# Fitting a nanobody to a minor tail protein

The nanobody covers a largely helical surface of its target, a minor tail protein, where acidic side chains lie among hydrophobic ones and the chain ends in a tryptophan. Every structure and binding outcome here is a prediction, with no measured affinity behind it.

Target: MRHILSFIGNPVGLTRPYRYQVVELESLGKVQLWSDWGGDRWDIGHSKEIPVDLSAESVADIMRDFITGVIDSDEYNALLPW

Starting nanobody: QVQLQESGGGLVQAGGSLRLSCAGSGRTESILATAWFRQAPGKEREFVSSILRRSPVTVYRDSVKGRFTIARDNAANAVYLQMNSLKPEDTAVYYCAAHLKGEEEPYWGQGTQVTVSS

Backbone model:
């Protein structure tokens, strides 16, 4: 498991930010978004296979942009599953 | 419901540059993302770069980062791929494609040939 990035996000309709981190599971070829949901434990929010032509870092940036509201869900899905 | 037409391909020496254009017509307001793909003879089609229509987000294949730049001009309904520091392995037919909101299948252009000689 490799840590890629961490960030703070405040999903729409909530009154406080949550902590997020994005990790690569190298043996599985996956990138996972973890959230603390305001608690003491990390839970898996999103899990994506790394497309053949993309880096784990590119997938992580797209996940952060989605969680932080830079892109919406239609845009998120249009960037990854080509 | 959209038509895509590539242009700007050609023959160039290694280290050179080309700029591809993807001109869109039809229901271009429904486009979510436009992407460039390429296919060399005997190889599978591969992703090169993509750009969102409404957000400043771009994605690149790792092997082209720092050499290729994707850009858009929504008023002209066009997407561009600036290709610098070209290498012989960049030789391929380049296609633009668009995902439209509410549609599962992307629309594809006809392709433009890029040939990089050593």
């Amino acid at each position: 498991m490799r840590h890629i990035l961490s960030f703070i996000g405040n999903p729409v309709g909530l009154t406080r930010p949550y902590r997020y981190q994005v990790v690569e599971l190298e043996s599985l070829g996956k990138v996972q978004l973890w959230s603390d949901w305001g608690g003491d434990r990390w839970d898996i929010g999103h899990s994506k296979e790394i497309p053949v032509d993309l880096s784990a870092e590119s997938v992580a940036d797209i996940m952060r942009d989605f969680i932080t509201g830079v892109i919406d869900s239609d845009e998120y899905n249009a960037l990854l599953p080509w | 419901q959209v038509q895509l037409q590539e242009s700007g391909g050609g023959l160039v020496q290694a280290g050179g540059s080309l700029r591809l254009s993807c001109a869109g017509s039809g229901r271009t307001e429904s486009i979510l993302a436009t992407a460039w793909f390429r296919q060399a003879p005997g190889k599978e089609r591969e992703f090169v770069s993509s750009i969102l229509r409404r957000s400043p987000v771009t994605v690149y294949r790792d092997s082209v980062k720092g050499r290729f730049t994707i850009a858009r001009d929504n008023a002209a309904n066009a997407v561009y791929l600036q290709m610098n520091s070209l290498k012989p392995e960049d030789t391929a037919v380049y296609y633009c494609a668009a995902h439209l909101k509410g549609e599962e299948e992307p629309y594809w252009g006809q392709g433009t040939q890029v040939t990089v000689s050593s």

Numbering runs sequentially along each chain, without an antibody scheme. Each mutant is made from the best nanobody so far, the parent sequence.

## V57Y and H99K

Binder Val57, in CDR2, rests against target Ile71, and His99, in CDR3, against target Trp82. Claim: this mutant and the parent sequence bind about equally. True or false?

Prediction: False; the mutant binds better and becomes the parent sequence.

Tyr57 hydrogen-bonds to target Asp65 and spreads over Val70, Ile71 and Leu79. Lys99 keeps the tryptophan contact and hydrogen-bonds to the target backbone at Ala78 and Pro81. These additions apparently outweigh losses elsewhere, including binder Ser55's hydrogen bond to target Glu75, but neither mutation can take sole credit.

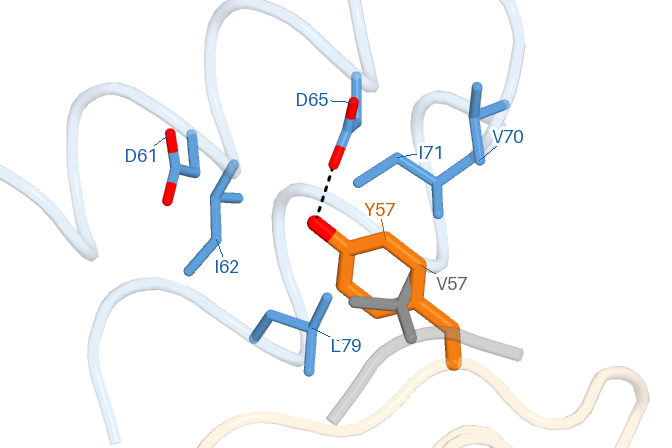
V57Y, with the old side chain gray, the new one orange, and target residues including Asp65 and Ile71 blue. The close-ups each come from a single predicted structure, whose polar contacts are dashed; the description keeps to bonds found in a majority of the models.

## Y57E

Say we put glutamate in place of Tyr57, the partner of target Asp65. Gain, loss, or no real change in binding?

Prediction: A large loss.

Glu57 still touches target Ile71 but gives up Val70 and Leu79. Its negative charge sits near Asp65, probably turning a hydrogen bond into repulsion.

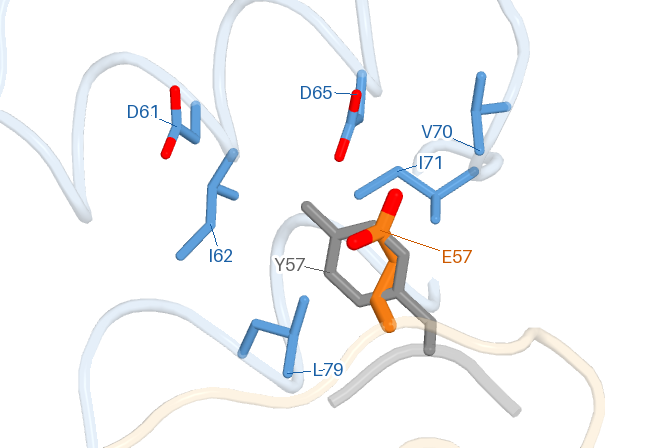
Y57E beside target Asp65, Val70 and Ile71.

## A35K and Y57M

Ala35, in CDR1, touches target Trp82, while Tyr57 bonds to target Asp65. Do lysine and methionine, respectively, make the association less stable?

Prediction: Yes, it becomes less stable.

Met57 packs broadly but lacks the hydrogen bond. Lys35 bonds to the target backbone at Ala78, Leu79 and Leu80, while binder Lys99 loses its backbone bonds. The lysines may compete, though either mutation could be responsible.

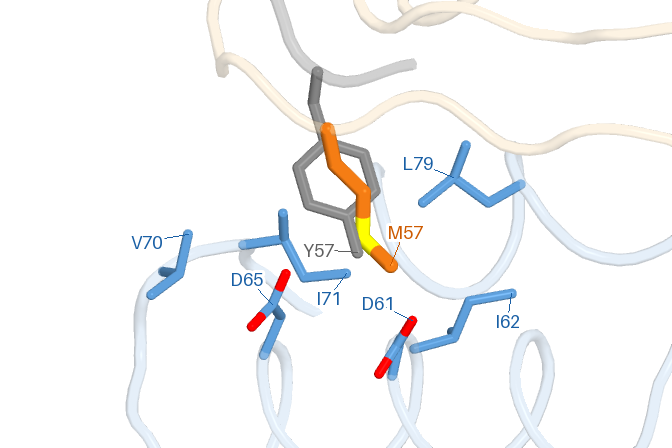
Y57M among target Asp61, Ile62, Asp65 and Ile71.

## L52H and K99M

Leu52, in CDR2, lies against target Glu75 and Leu79, and Lys99 bonds to the target backbone. Does this mutant outperform the parent sequence at binding?

Prediction: No, it underperforms badly.

No reliable arrangement of the complex emerges. Methionine cannot donate lysine's hydrogen bonds, and histidine brings polarity to a leucine contact; either might hurt.

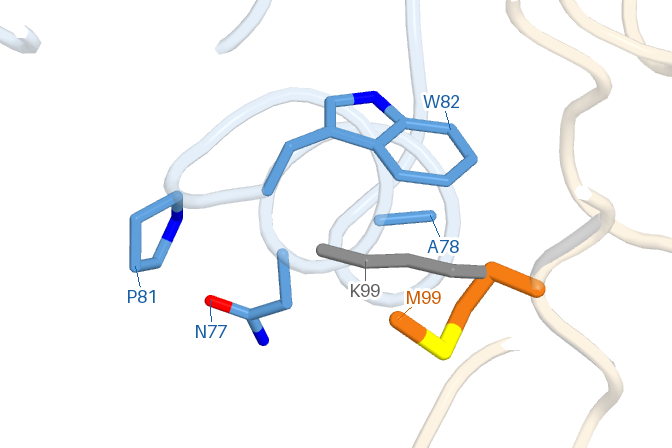
K99M laid onto the parent's pose, near target Ala78, Pro81 and Trp82.

## A33F

Ala33, in CDR1, only grazes target Ala78 and Trp82. Can you tell whether phenylalanine gives the target a stronger partner?

Prediction: No, a much weaker one.

The binder's placement becomes uncertain. Perhaps there is too little room here for a ring.

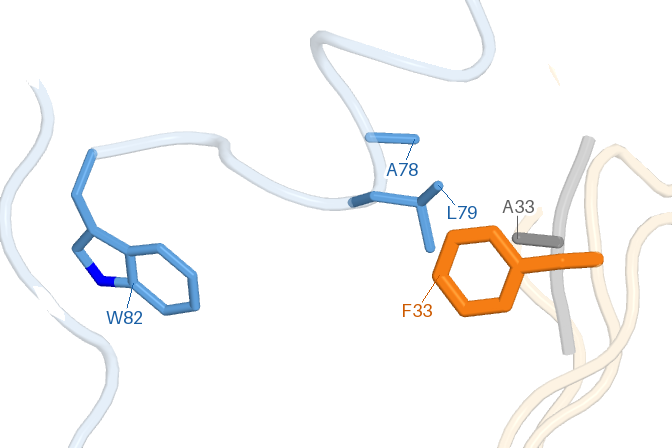
A33F with target Ala78, Leu79 and Trp82.

## S50R and V59F

In CDR2, Ser50 brushes target Leu79 and Trp82, and Val59 meets target Ile62. Is binding diminished in this mutant?

Prediction: Yes, greatly diminished.

There are no trustworthy contacts to inspect. Both replacements are larger and may crowd the interface, and arginine brings charge to hydrophobic neighbours.

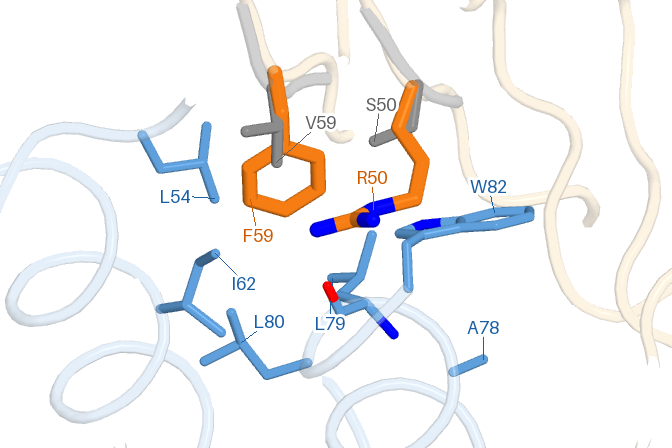
S50R and V59F laid onto the parent's pose, near target Ile62, Leu79 and Trp82.

## Y57W

Tyr57 touches target Val70, Ile71 and Leu79 while bonding to Asp65. Claim: the tryptophan mutant binds about as well. True or false?

Prediction: False; it binds far worse.

The complex has no dependable geometry. The larger ring may fit poorly, and it has no hydroxyl to offer the aspartate.

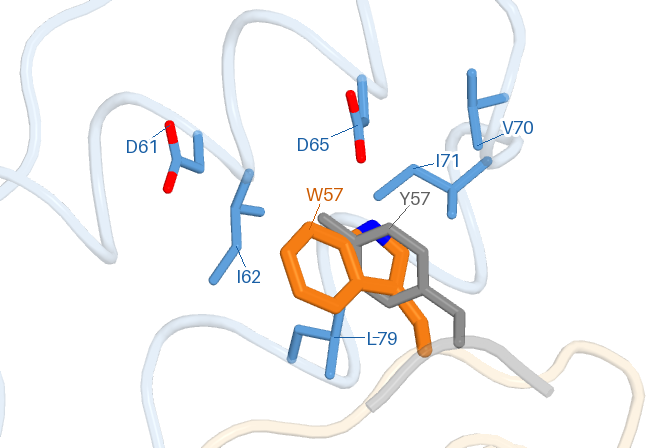
Y57W beside target Asp65, Ile71 and Leu79.

## L32S

Leu32, in CDR1, leans on target Asp74 and Ala78. Say we shorten it to serine. Gain, loss, or no real change?

Prediction: Loss.

Ser32 scarcely reaches target Ala78 and no longer meets Asp74, suggesting that leucine's nonpolar bulk provides useful packing on this helix.

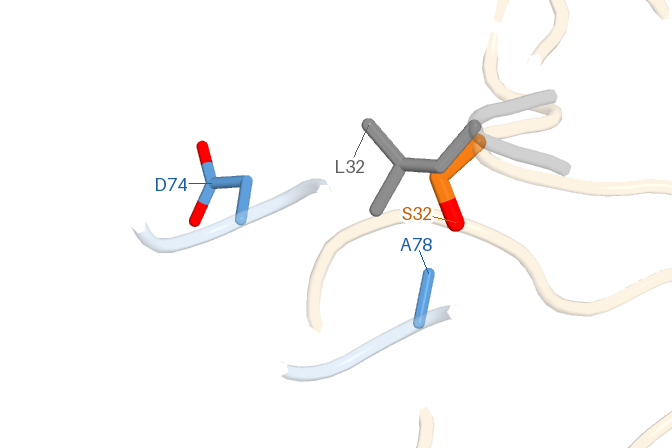
L32S with target Asp74 and Ala78.

## L32H and P106M

Leu32 covers target Asp74 and Ala78, while Pro106, in CDR3, skims target Trp82. Do these mutations make the association less stable?

Prediction: Yes, much less stable.

The binder cannot be placed with confidence. Histidine may imitate leucine poorly, or losing proline may loosen CDR3; the effects cannot be separated.

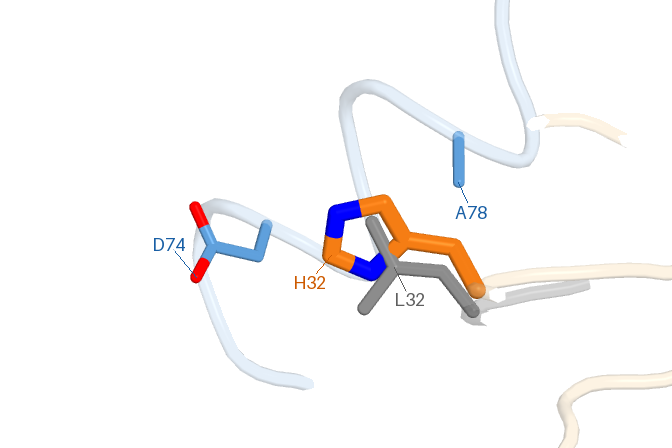
L32H next to target Asp74 and Ala78.

## Y57F

Phenylalanine keeps Tyr57's ring but omits the hydroxyl that meets target Asp65. Does this mutant outperform the parent sequence?

Prediction: No, it falls far short.

No convincing pose remains. Since only the hydroxyl differs, its hydrogen bond probably matters. That does not fully explain the size of the drop, because designs with valine or methionine here still dock.

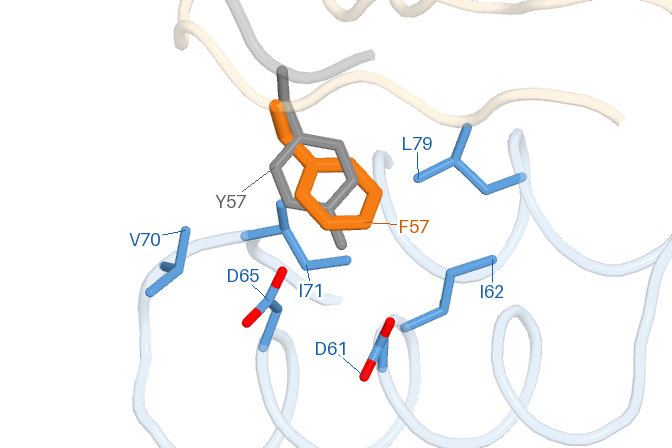
Y57F near target Asp65, Val70 and Ile71.

## L32H and A33M

Leu32 contacts target Asp74 and Ala78, and Ala33 lies just within reach of target Ala78 and Trp82. Would you expect these mutations to give the target a stronger partner?

Prediction: No, a far weaker one.

The interface is unresolved. Lost leucine packing and crowding at position 33 would both fit the earlier mutants.

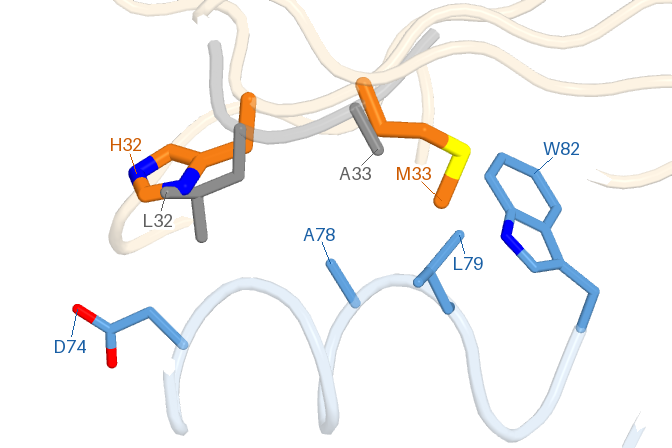
L32H and A33M with target Asp74, Ala78 and Trp82.

## A33W and L52I

Ala33 lightly touches target Ala78 and Trp82, and Leu52 sits on target Glu75 and Leu79. Is binding diminished when both are mutated?

Prediction: Yes, severely.

Again the pose is uncertain. Tryptophan may crowd position 33, though isoleucine's different branching could also disturb packing.

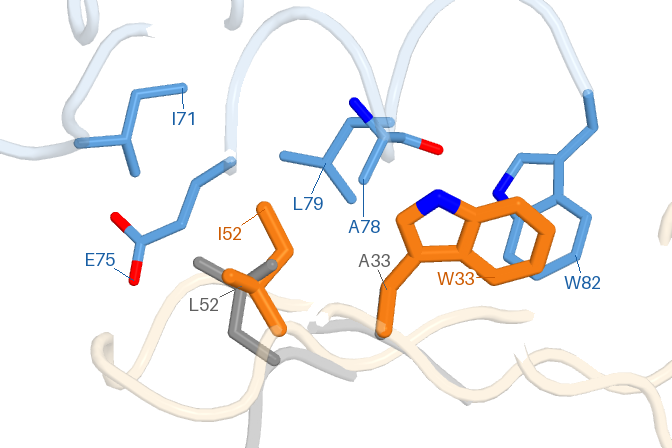
A33W and L52I laid onto the parent's pose, near target Glu75, Leu79 and Trp82.

## A98Q

Ala98, in CDR3, makes glancing contact with target Trp82. Claim: this mutant and the parent sequence bind about equally. True or false?

Prediction: True, about equally, and the mutation is not kept.

Gln98 touches the tryptophan just as faintly, so its extra atoms probably point away from the target.

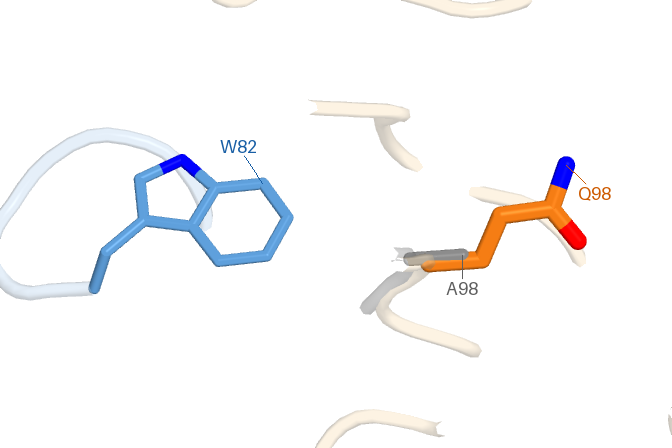
A98Q beside target Trp82.

## S55V

Binder Ser55, in CDR2, has no consistent target contact in the parent sequence. Say we make it valine. Gain, loss, or no real change?

Prediction: Gain, and this mutant becomes the parent sequence.

Val55 only brushes target Val70, which hardly explains the result. Elsewhere, binder Arg54 gains a hydrogen bond to that valine's backbone, and binder Phe47 and Ser50 settle against target Trp82. The benefit may be indirect, through the seating of CDR2.

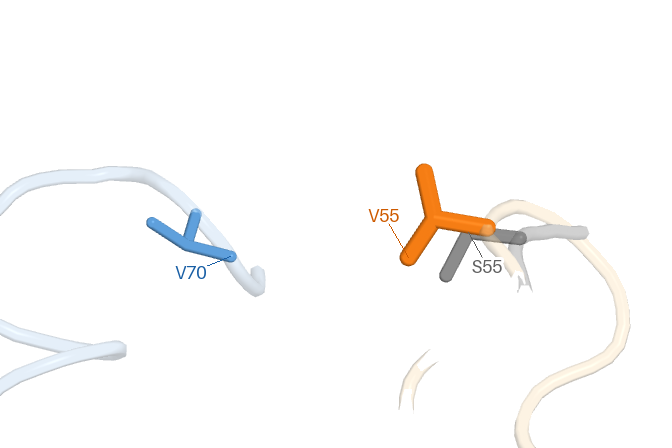
S55V beside target Val70.

## A35P and Y57D

Ala35 supports target Trp82, and Tyr57 bonds to target Asp65. Do proline and aspartate, respectively, make the association less stable?

Prediction: Yes, far less stable.

Asp57 loses tyrosine's packing and faces the like charge of target Asp65. Pro35 makes no lasting contact, and binder Phe37 leaves target Trp82. Repulsion and a proline-distorted strand could both contribute.

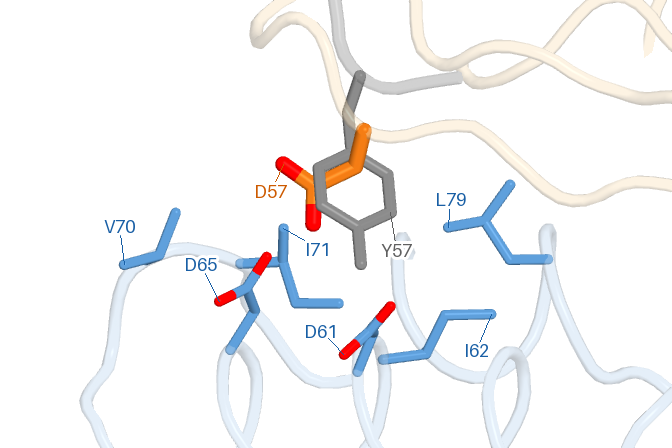
Y57D with target Asp65, Ile71 and Leu79.

## S50Y and R54N

Ser50 now touches target Trp82. Binder Arg54 forms salt bridges with target Asp72 and Glu75 and bonds to the backbone of Val70. Can you judge whether this mutant is a stronger partner?

Prediction: No, a much weaker one.

Tyr50 lies against target Leu79 and Trp82, but Asn54 hardly reaches target Glu75, and binder Phe47 loses the tryptophan. The missing salt bridges are a likely cause, although tyrosine's bulk may share the blame.

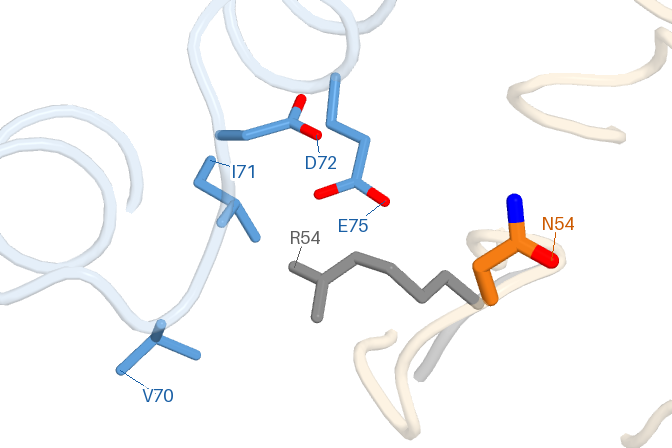
R54N near target Val70, Asp72 and Glu75.

## What this target wants from a binder

The best design carries S55V, V57Y and H99K, and is predicted to bind far better than the start, with a confidently modelled interface.

Final nanobody: QVQLQESGGGLVQAGGSLRLSCAGSGRTESILATAWFRQAPGKEREFVSSILRRVPYTVYRDSVKGRFTIARDNAANAVYLQMNSLKPEDTAVYYCAAKLKGEEEPYWGQGTQVTVSS

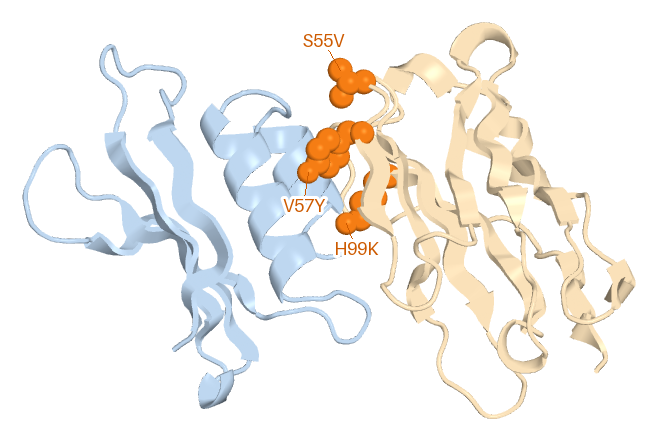
The final complex, with the target pale blue, the binder pale orange and the side chains changed by S55V, V57Y and H99K as orange spheres.

The predictions favor tyrosine at binder position 57, with its ring on the target's hydrophobic patch and its hydroxyl at target Asp65. They also favor lysine at 99, reaching the target backbone, although that position never changes alone, and valine at 55, probably for indirect reasons.

In the favored model, positive side chains meet the target's acids: binder Arg54 pairs with target Asp72 and Glu75, binder Arg61 with target Asp53, and binder Lys101 with target Asp74. Binder Leu32, Leu52 and Val59 supply aliphatic packing, while binder Ala35, Phe37, Phe47, Ser50, Ala97, Lys99 and Pro106 surround target Trp82.

The predictions disfavor acids or other aromatic side chains at binder position 57, serine at 32 and bulk at 33. With less certainty, since the evidence comes from paired mutations, they argue for keeping positions 35 and 50 small and leaving Leu52 and Arg54 in place.